# An antibody Fv against a charged helical surface of a histidinol phosphatase-like protein

An arginine, its long side chain ending in a flat, positively charged guanidinium group, was the landmark of this site. It belonged to a polymerase/histidinol phosphatase N-terminal domain-containing protein from a Hydrogenedentes bacterium. Structures and binding outcomes here were all predicted, with no affinity measurements behind them.

Target sequence: MGLKIDLHVHTRRYSPCSRLDPERLVRQGVKAGLDGIVITEHHHQWLDEELAELVEAADAPGFLLLSGFEYMSRHGDLLVYGLEPNRVADLLPGMPPRDAVLMVRLWGGVCIAAHPTRAGMGFDEEILTLPVDAIEVCSTNLQPHEQRLARKLAQQAGKPAIAASDAHHLPDVGAYAAEFDDPIRSMRDLKRAIRRGRFRTVPQAPQEARTT

Starting Fv: VH: QVQLTESGPGLVAPSQSLSITCTVSGFSLTSKYVHWVRQPPGKGLEWLVVINLRGNPDYNSALKSRLSISKDNSKSQVFLKMNSLQTDDTAMYYCARAKLMDYWGQGTTLTVSS VL: DIELTQSPATLSVTPGDSVSLSCRASQSLDDYLHWYQQKSHESPRLLIKYATERYSGIPSRFSGSGSGTDFTLSINSVETEDFGMYFCQQNYDKVFTFGGGTKLEIK

Computed backbone of the complex, before any changes:
């Protein structure tokens, strides 16, 4: 059985657009059948001690709670994972997406292109050549036709497709998630798993009938 | 092995202050919440206060003006102070580990009497 | 503060009987309601977390149900070691509260 992790969640503590109470997040994740959550606030990465407090408060000792952040580039948003805590301030908002991705890679992090086909908030054509590690093709903020376009875009770019909720309210937690076969117990493990591209969307995309 | 042990003065006079200590072993105060809960003789449980991993407290609303809590992580000790004691503060005082109070001490009795 | 009302105050039963203990909250707790047992001359112990989840090492004759404002602790086939006090407790709010307790005693 694979590990189900929701990689894209905002809370009201550090994301003004979110109504999601972080004190209830881990319990909601457990109830939704998740094995982990990565909090991705707008330009803010949680400290390990803050995350440990949330897990302890929920009495969920096996639940994986990590933090990355969502970076607003000049064109499109990037999910950034695995940077040292002080690097959030060093990655100034509004850079060209390519420059931001290259800096994250230099610093040993991992990037996912967030909701790339979202009307008015997506990427330009440069996404086809951006050195991101994956492309988000399912989220609560992508309409069904935008999800279909994102899958086509991921195929054209030669990038793995990934799903995450982009939750801003508790009920949205785990609406979409990524399922990993690799064991993941840390941000180091998560970065390795994302770079390998060995994951699938939850819920799974419908498979076409085979012709035989 | 997880253990919590309460220690206190046993007997105090009205209007004085209580100081009691919870000494813990088998876990770190940087990884678990600790509560104080009291039980008057023959009565139910009354939650008093919790201190979180970072040293921040939440207090019982009715008692908040009389209570303070602190801890010393290096000594594995949690300290409760209660001011302006009255006879109805006579109770067994427990400390308990974790937000869900999964391990409890044996308790220490406080009697408030003139 | 959130008030928890437990009923009945006392249950007198014979070992082997099945019983249900009630806890009613003054506001919705979702599932943030927990059950504790306290035997005579002992410290409390956690039985059920999050309304329905047995804590580690708790016998299967104990079960919890409910959500929102109405919660029940059930004991199937009471054993002599089960006599004592039972308390519900909420941590939905930052100010924690216990119910008044139900005494389970031998008939």
């Amino acid at each position: 059985m694979g590990l189900k992790i929701d990689l894209h969640v905002h809370t009201r503590r550090y994301s003004p657009c979110s109504r999601l109470d972080p004190e209830r997040l881990v319990r909601q994740g457990v109830k939704a059948g998740l094995d982990g959550i990565v909090i991705t606030e707008h330009h803010h990465q949680w400290l390990d001690e803050e995350l440990a407090e949330l897990v302890e408060a929920a009495d969920a000792p096996g639940f994986l709670l990590l933090s990355g952040f969502e970076y607003m580039s000049r064109h499109g948003d990037l999910l950034v994972y695995g940077l040292e805590p002080n690097r959030v301030a060093d990655l100034l908002p509004g850079m060209p997406p390519r420059d931001a991705v290259l800096m994250v890679r230099l610093w040993g992090g991992v990037c996912i292109a967030a909701h790339p086909t979202r009307a008015g908030m997506g990427f330009d054509e440069e996404i086809l050549t951006l050195p991101v590690d994956a492309i988000e093709v399912c989220s609560t903020n992508l309409q069904p036709h935008e999800q279909r376009l994102a899958r086509k875009l991921a195929q054209q770019a030669g990038k793995p497709a990934i799903a995450a909720s982009d939750a801003h309210h508790l009920p949205d937690v785990g609406a979409y998630a990524a399922e990993f076969d690799d064991p993941i117990r840390s941000m180091r493990d998560l970065k390795r798993a994302i770079r390998r591209g060995r994951f699938r969307t939850v819920p799974q995309a419908p498979q076409e009938a085979r012709t035989t | 092995q997880v253990q919590l042990t309460e220690s206190g003065p046993g007997l105090v006079a009205p209007s004085q202050s209580l100081s009691i200590t919870c000494t813990v072993s088998g876990f770190s105060l940087t990884s678990k919440y600790v509560h104080w809960v009291r039980q008057p003789p023959g009565k139910g449980l009354e939650w008093l206060v919790v201190i979180n991993l970072r040293g921040n407290p939440d207090y019982n609303s009715a008692l908040k003006s009389r209570l303070s809590i602190s801890k010393d992580n290096s000594k594995s000790q949690v300290f409760l102070k209660m001011n302006s004691l009255q006879t109805d503060d006579t109770a067994m005082y427990y400390c308990a580990r974790a937000k869900l109070m999964d391990y409890w001490g044996q308790g220490t009795t406080l009697t408030v009497s003139s | 503060d959130i008030e928890l009302t437990q009923s009945p105050a006392t249950l007198s039963v014979t070992p082997g009987d099945s019983v249900s203990l009630s806890c009613r909250a003054s506001q919705s707790l979702d599932d943030y309601l927990h059950w504790y047992q306290q035997k005579s001359h002992e410290s409390p112990r956690l039985l059920i977390k999050y309304a329905t989840e047995r804590y580690s090492g708790i016998p299967s004759r104990f079960s919890g149900s409910g959500s929102g404002t109405d919660f029940t602790l059930s004991i199937n086939s009471v054993e002599t070691e089960d006599f004592g006090m039972y308390f519900c407790q909420q941590n939905y709010d930052k100010v924690f509260t216990f119910g008044g307790g139900t005494k389970l005693e031998i008939k």

Residues are numbered sequentially along each chain. Antibody residues are marked VH or VL, and unmarked residues belong to the target.

The landmark, Arg27, shared a helical stretch with Arg24 and Lys31, and this basic patch faced VL. A second stretch, carrying Glu49, Glu53, Glu56 and Ala57, faced VH and led through Ala58 to Asp59 in a loop. Each round altered the parent sequence, meaning the best design up to that point, and was compared with it.

## Round 1

VH p.Tyr33Met + VL p.Asp31Gln underperformed the parent sequence in silico by a wide margin. VH Tyr33, in CDR-H1, had hydrogen-bonded to Glu53 and lain against Glu53, Glu56 and Ala57, while VL Asp31, in CDR-L1, had formed a salt bridge with Arg27. The variant could not be placed reliably on the target. Losing the phenol, the charge or both may have been responsible.

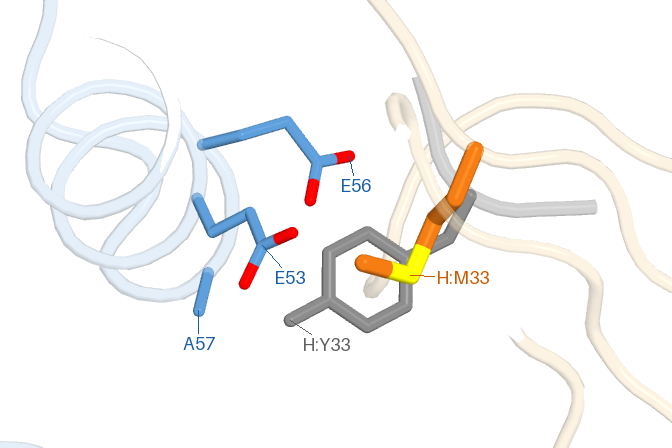
VH p.Tyr33Met beside Glu53, Glu56 and Ala57, with the old side chain in gray, the new one in orange and target residues in blue. The close-ups each come from a single predicted structure, whose polar contacts are dashed; some don't hold up in repeat predictions, and the text doesn't count them.

## Round 2

With VL p.Tyr50Lys, the design underperformed severely in silico. This CDR-L2 tyrosine had rested against Arg27 and Ala58 and hydrogen-bonded to the Ala58 backbone. No dependable binding mode emerged with lysine, which presumably offered too little flat surface and brought a positive charge close to Arg27.

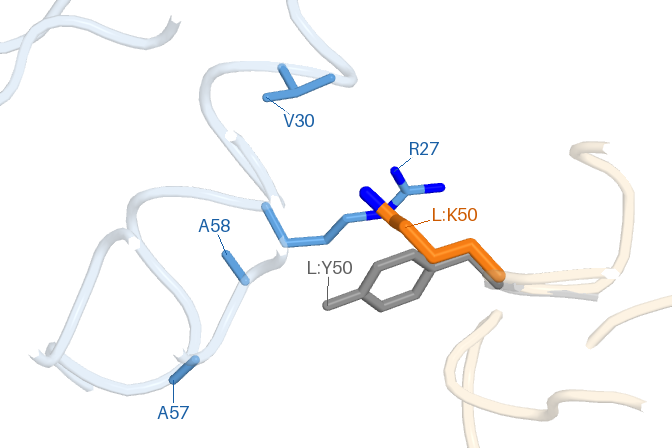
VL p.Tyr50Lys, laid onto the earlier design's pose, with Arg27, Val30, Ala57 and Ala58.

## Round 3

VH p.Tyr33Leu also underperformed heavily in silico. Leucine kept contact with Glu56 but lost Glu53, including the hydrogen bond, and Ala57. New contacts elsewhere did not compensate: VH Leu53 reached Ala52, VH Arg54 paired with Glu53, and VH Lys99 made a backbone hydrogen bond with Glu56. A short, purely apolar side chain seemed a poor match for these glutamates.

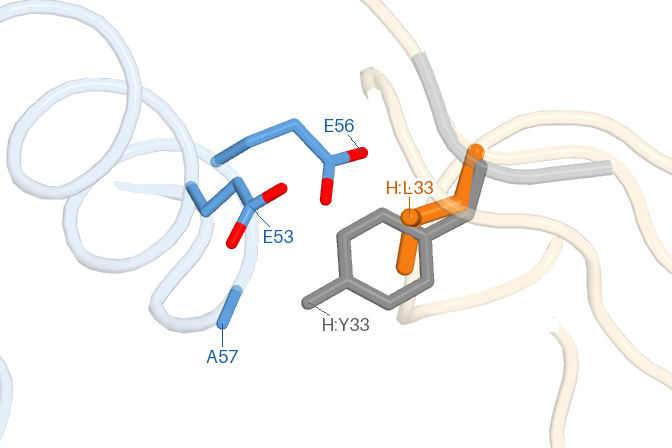
VH p.Tyr33Leu with Glu53, Glu56 and Ala57.

## Round 4

The pair VL p.Asp30Asn + VL p.Tyr55Arg greatly underperformed in silico. VL Asp30, in CDR-L1, had been salt-bridged to Lys31, whereas VL Tyr55, in CDR-L2, had made no persistent target contact. The variant's position on the target was uncertain. Both replacements made VL more positive, plausibly a drawback opposite a basic patch, but their effects could not be separated.

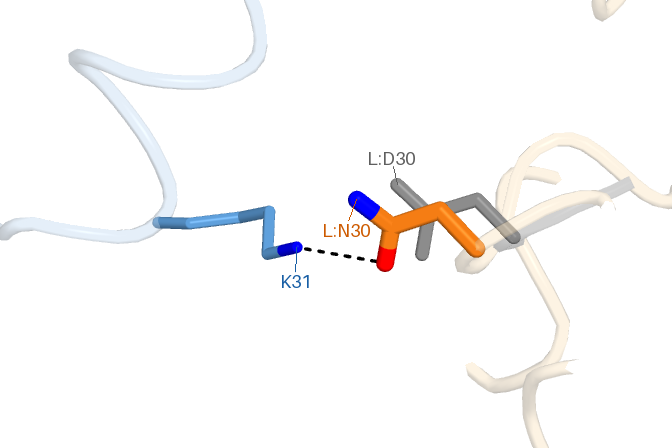
VL p.Asp30Asn with Lys31.

## Round 5

VH p.Arg54Met underperformed the parent sequence in silico. The CDR-H2 arginine had formed a salt bridge with Glu49. Methionine instead lay along Glu49 and Glu53, with a backbone hydrogen bond to the latter. VH Leu53 and VH Lys99 gained contacts, while VH Lys32 lost its packing against Glu56. The added contacts apparently could not make up for a positive charge on this acidic helix.

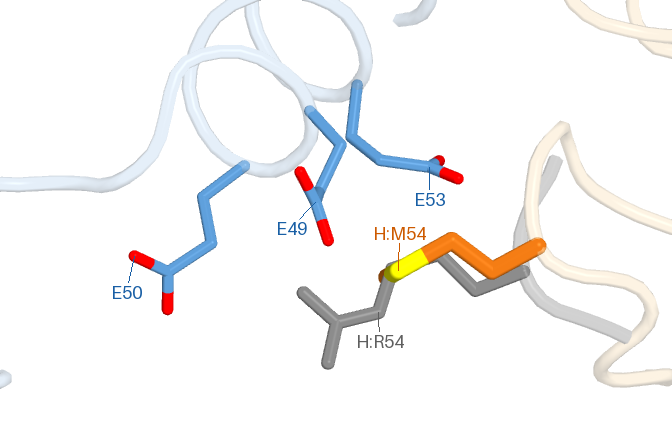
VH p.Arg54Met with Glu49, Glu50 and Glu53.

## Round 6

VH p.Leu100Ile outperformed the starting design in silico and entered the parent sequence. Leucine at this CDR-H3 position had leaned on Asp59, which isoleucine only grazed, so the contacts did not explain the gain. Branching at the β-carbon might have favored a useful loop conformation, but that remained conjecture.

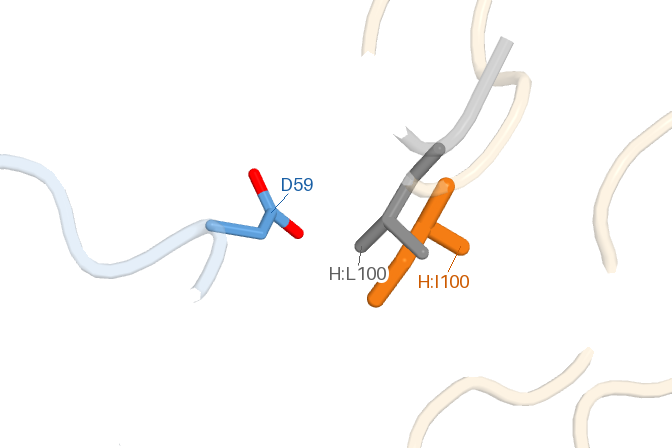
VH p.Leu100Ile with Asp59.

## Round 7

VL p.Tyr32Gln + VL p.Tyr50Asp underperformed the new parent sequence drastically in silico. Both VL Tyr32, in CDR-L1, and VL Tyr50 had pressed against Arg27, and the latter had still hydrogen-bonded to the Ala58 backbone. Without them, the complex could not be modelled with confidence. An extra carboxylate might seem to suit an arginine, but it apparently could not offset the combined loss of the rings.

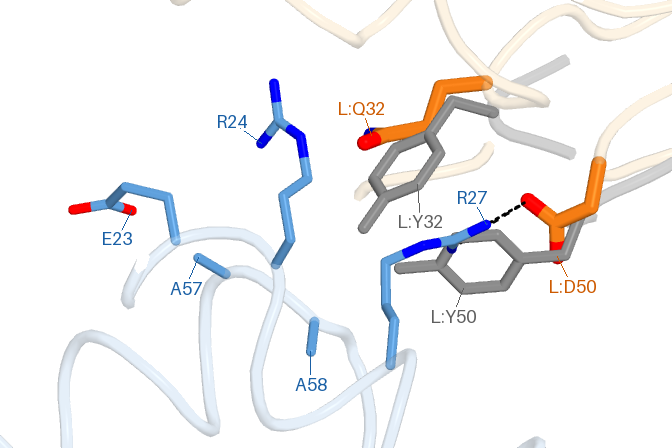
VL p.Tyr50Asp + VL p.Tyr32Gln with Glu23, Arg24, Arg27, Ala57 and Ala58.

## Round 8

In silico, VH p.Lys32Tyr underperformed. The CDR-H1 lysine had both lain against Glu56 and formed a salt bridge with it, and tyrosine preserved only the packing. Added contacts from VH Tyr33 to Glu53, VH Lys99 to Glu56 and VL Lys49 to Asp59 did not rescue the design. As in round 5, giving up a cation opposite the glutamates was the likely cost.

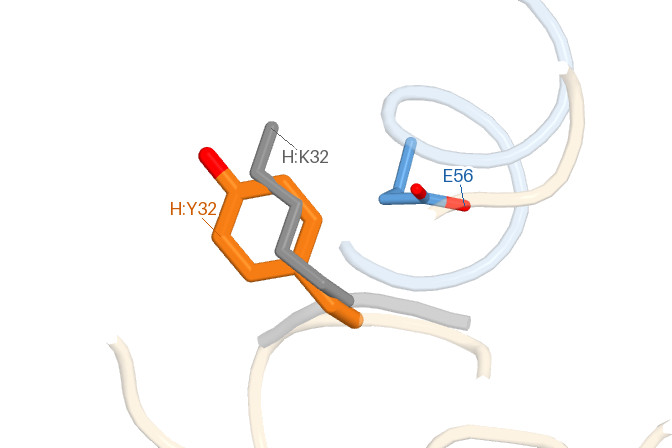
VH p.Lys32Tyr with Glu56.

## Round 9

VL p.Tyr50Gln underperformed by a large margin in silico. Glutamine kept both the contact with Arg27 and the hydrogen bond to the Ala58 backbone, and even added a hydrogen bond to Arg27. However, VL Tyr32 lost its hold on that arginine. Hydrogen bonding thus seemed no substitute for the ring, which may also have helped position Arg27 against VL Tyr32.

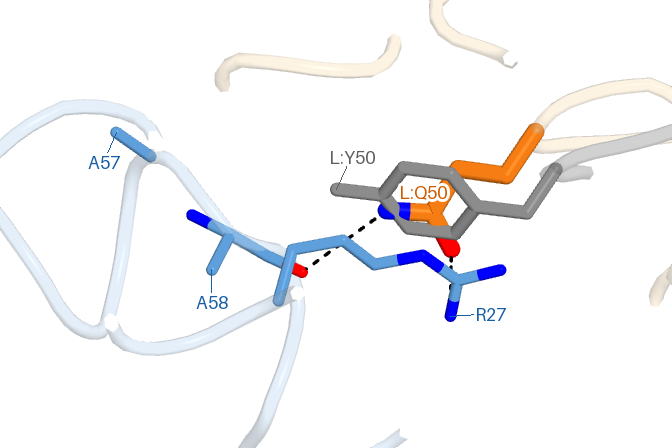
VL p.Tyr50Gln with Arg27, Ala57 and Ala58.

## Round 10

VH p.Tyr33Arg + VL p.Tyr92Gln roughly matched the parent sequence in silico and was not carried forward. VH Arg33 gave up the Glu53 hydrogen bond and the Ala57 contact, but engaged Glu56 through packing, a salt bridge and a backbone hydrogen bond. Meanwhile VH Lys32 lost Glu56, so one cation had effectively displaced another. In CDR-L3, VL Gln92 still touched Arg24 but lacked the tyrosine's backbone hydrogen bond, and VH Asp102 came near the like-charged Asp59. Gains and losses may have cancelled, with arginine's reach and polarity suiting VH position 33 better than leucine had.

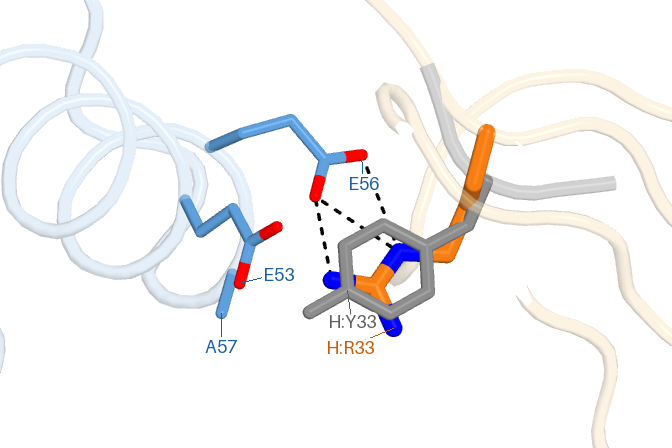
VH p.Tyr33Arg with Glu53, Glu56 and Ala57.

## Round 11

The replacement VL p.Tyr50Ile badly underperformed in silico. Where tyrosine had met Arg27 and the Ala58 backbone, isoleucine yielded no trustworthy arrangement of the complex. Hydrophobicity alone appeared insufficient, perhaps because a branched aliphatic group cannot offer a guanidinium the flat face that a ring does.

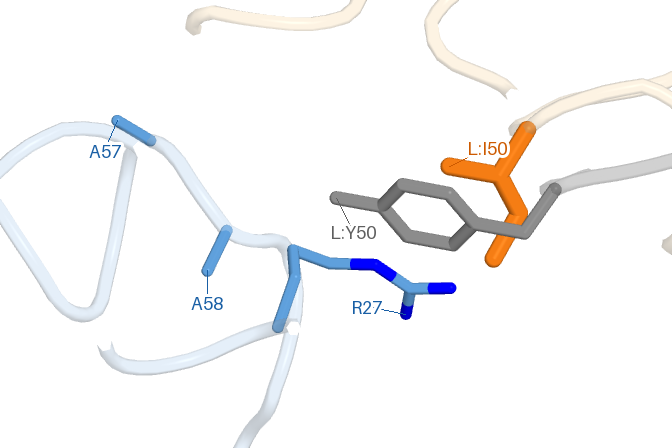
VL p.Tyr50Ile with Arg27, Ala57 and Ala58.

## Round 12

VL p.Asp31Ser + VL p.Glu53Asp underperformed steeply in silico. In this parent sequence, VL Asp31 had bridged to both Arg27 and Lys31, and VL Glu53, in CDR-L2, to Arg27. The variant's binding geometry was left unresolved. Removing one carboxylate and shortening the other probably disrupted charge pairing around Arg27, although neither replacement was tested alone.

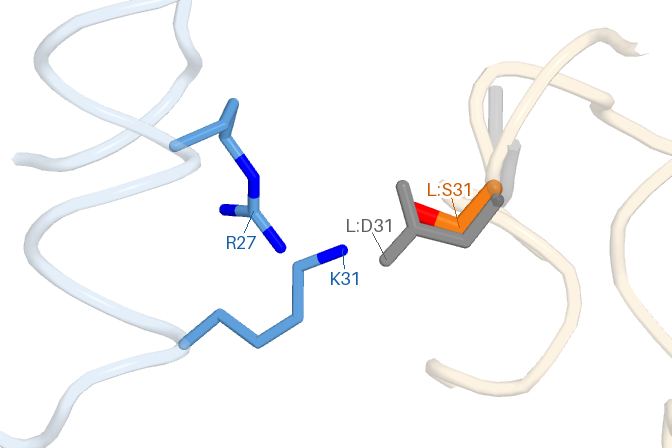
VL p.Asp31Ser with Arg27 and Lys31.

## Round 13

With VH p.Leu53Arg, the Fv underperformed in silico. Arginine retained this CDR-H2 leucine's contacts with Glu53 and Glu56 and added a salt bridge to Glu53, against which VH Tyr33 now also lay. Across the interface, VL Asp31 lost its salt bridge to Lys31. The contacts gave no clear explanation, but a further cation on the acidic helix was not automatically helpful.

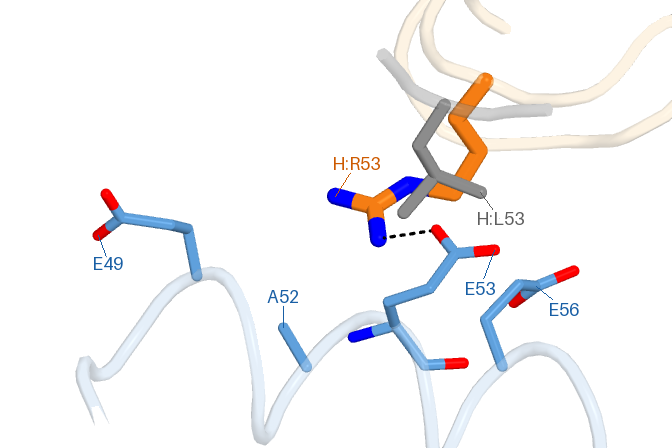
VH p.Leu53Arg with Glu49, Ala52, Glu53 and Glu56.

## Round 14

VL p.Tyr50Phe outperformed the parent sequence in silico and was carried forward. Without the hydroxyl, the hydrogen bond to the Ala58 backbone disappeared, but the ring lay against both Arg27 and Ala58. Taken with the earlier replacements, this suggested that the aromatic face was what mattered.

The VH contacts shifted too. VH Tyr33 exchanged its Glu53 hydrogen bond for packing there and a backbone hydrogen bond with Glu56, VH Leu53 moved from Glu56 to Ala52, and VH Lys32 lost its salt bridge to Glu56. That bridge was evidently dispensable in this setting.

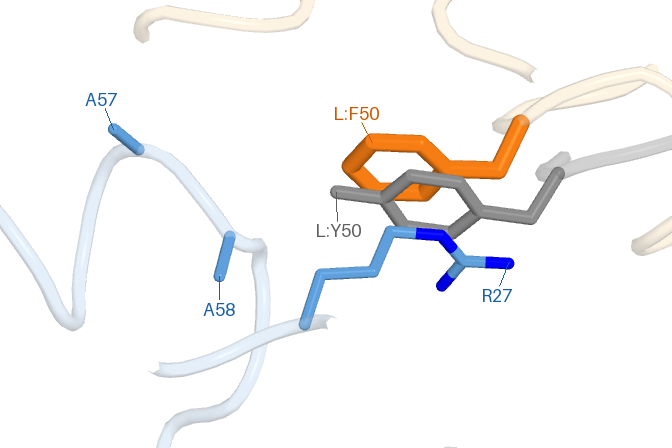
VL p.Tyr50Phe with Arg27, Ala57 and Ala58.

## Round 15

VL p.Phe50Gly underperformed the updated parent sequence dramatically in silico. Glycine left no side chain to cover Arg27 and Ala58, and no convincing complex was obtained. The missing ring was the simplest explanation, though extra loop flexibility could have contributed.

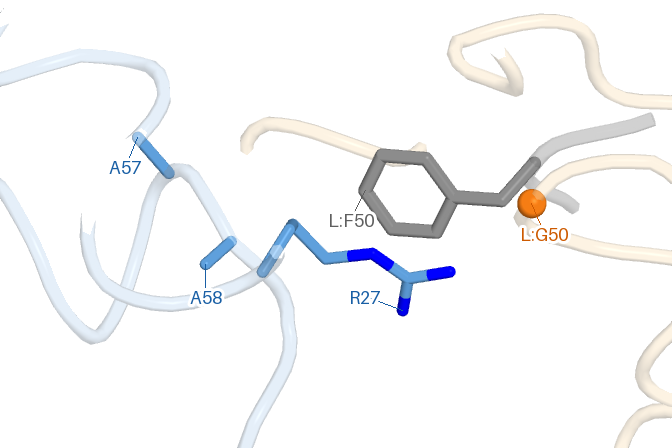
VL p.Phe50Gly with Arg27, Ala57 and Ala58.

## Round 16

Together, VL p.Asp31Glu + VL p.Val95Pro outperformed the parent sequence in silico, and both were kept. VL Glu31 preserved the salt bridge to Arg27 and lay against Lys31, with which aspartate had formed an ion pair. Neither valine nor proline at VL position 95, in CDR-L3, made lasting target contact, while VH Ile100 now settled against Asp59. The longer acid may have fitted better, or proline may have stiffened the loop; the credit could not be assigned to either.

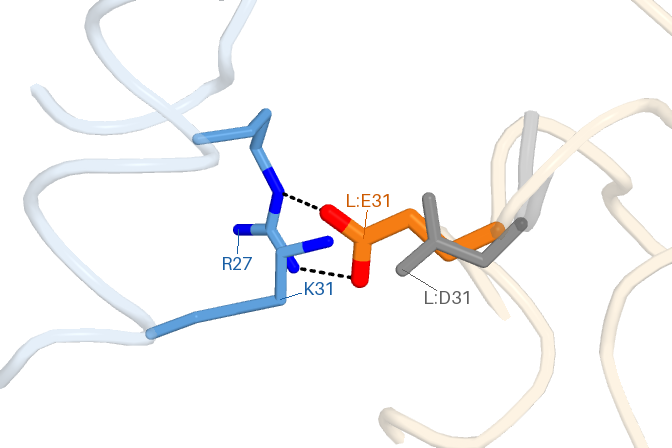
VL p.Asp31Glu with Arg27 and Lys31.

## The final design

The best design carried VH p.Leu100Ile + VL p.Asp31Glu + VL p.Tyr50Phe + VL p.Val95Pro. It far outperformed the starting Fv in silico, and its interface was predicted with confidence.

Final Fv: VH: QVQLTESGPGLVAPSQSLSITCTVSGFSLTSKYVHWVRQPPGKGLEWLVVINLRGNPDYNSALKSRLSISKDNSKSQVFLKMNSLQTDDTAMYYCARAKIMDYWGQGTTLTVSS VL: DIELTQSPATLSVTPGDSVSLSCRASQSLDEYLHWYQQKSHESPRLLIKFATERYSGIPSRFSGSGSGTDFTLSINSVETEDFGMYFCQQNYDKPFTFGGGTKLEIK

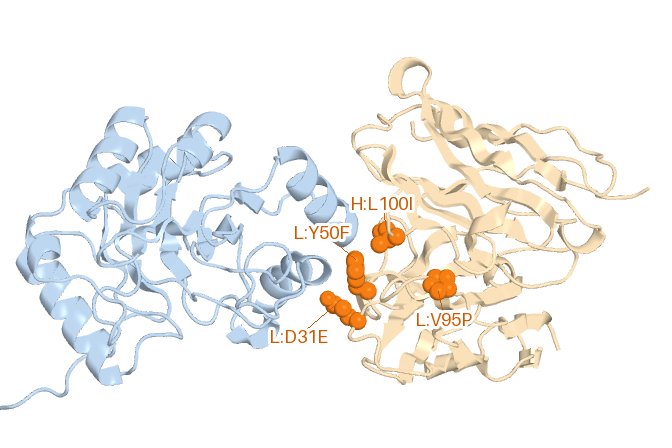
The whole final complex, with the target in pale blue, the Fv in pale orange and side chains that differ from the start as orange spheres.

## What the target wanted from a binder

The predictions favored surrounding Arg27 with rings and carboxylates. VL position 50 needed an aromatic side chain, with phenylalanine preferred to tyrosine, and every nonaromatic replacement fared far worse. VL Tyr32 and VL Tyr92 covered Arg24, the former also touching Arg27. VL Glu31 and VL Glu53 paired with Arg27, and VL Asp30 with Lys31, although these residues and the two tyrosines were only ever tested in combinations.

On the acidic side, the predictions favored keeping VH Lys32 and VH Arg54, the latter finally salt-bridged to Glu53, which VH Asn52 also hydrogen-bonded. VH position 33 appeared to need a long side chain with a polar end: tyrosine served, and arginine was tolerated in a paired replacement. Leucine was preferred to arginine at VH position 53. Asp59 was met by VH Ile100 and a salt bridge from framework VL Lys49.

The changes to avoid, by these predictions, were removing the ring at VL position 50, neutralizing VL acids facing the basic patch, shrinking VH Tyr33 to an aliphatic residue, and stripping cations opposite the glutamates. An added hydrogen bond or salt bridge did not by itself promise better predicted binding, and the replacements that were kept preserved the charge and broad character of the residues they succeeded.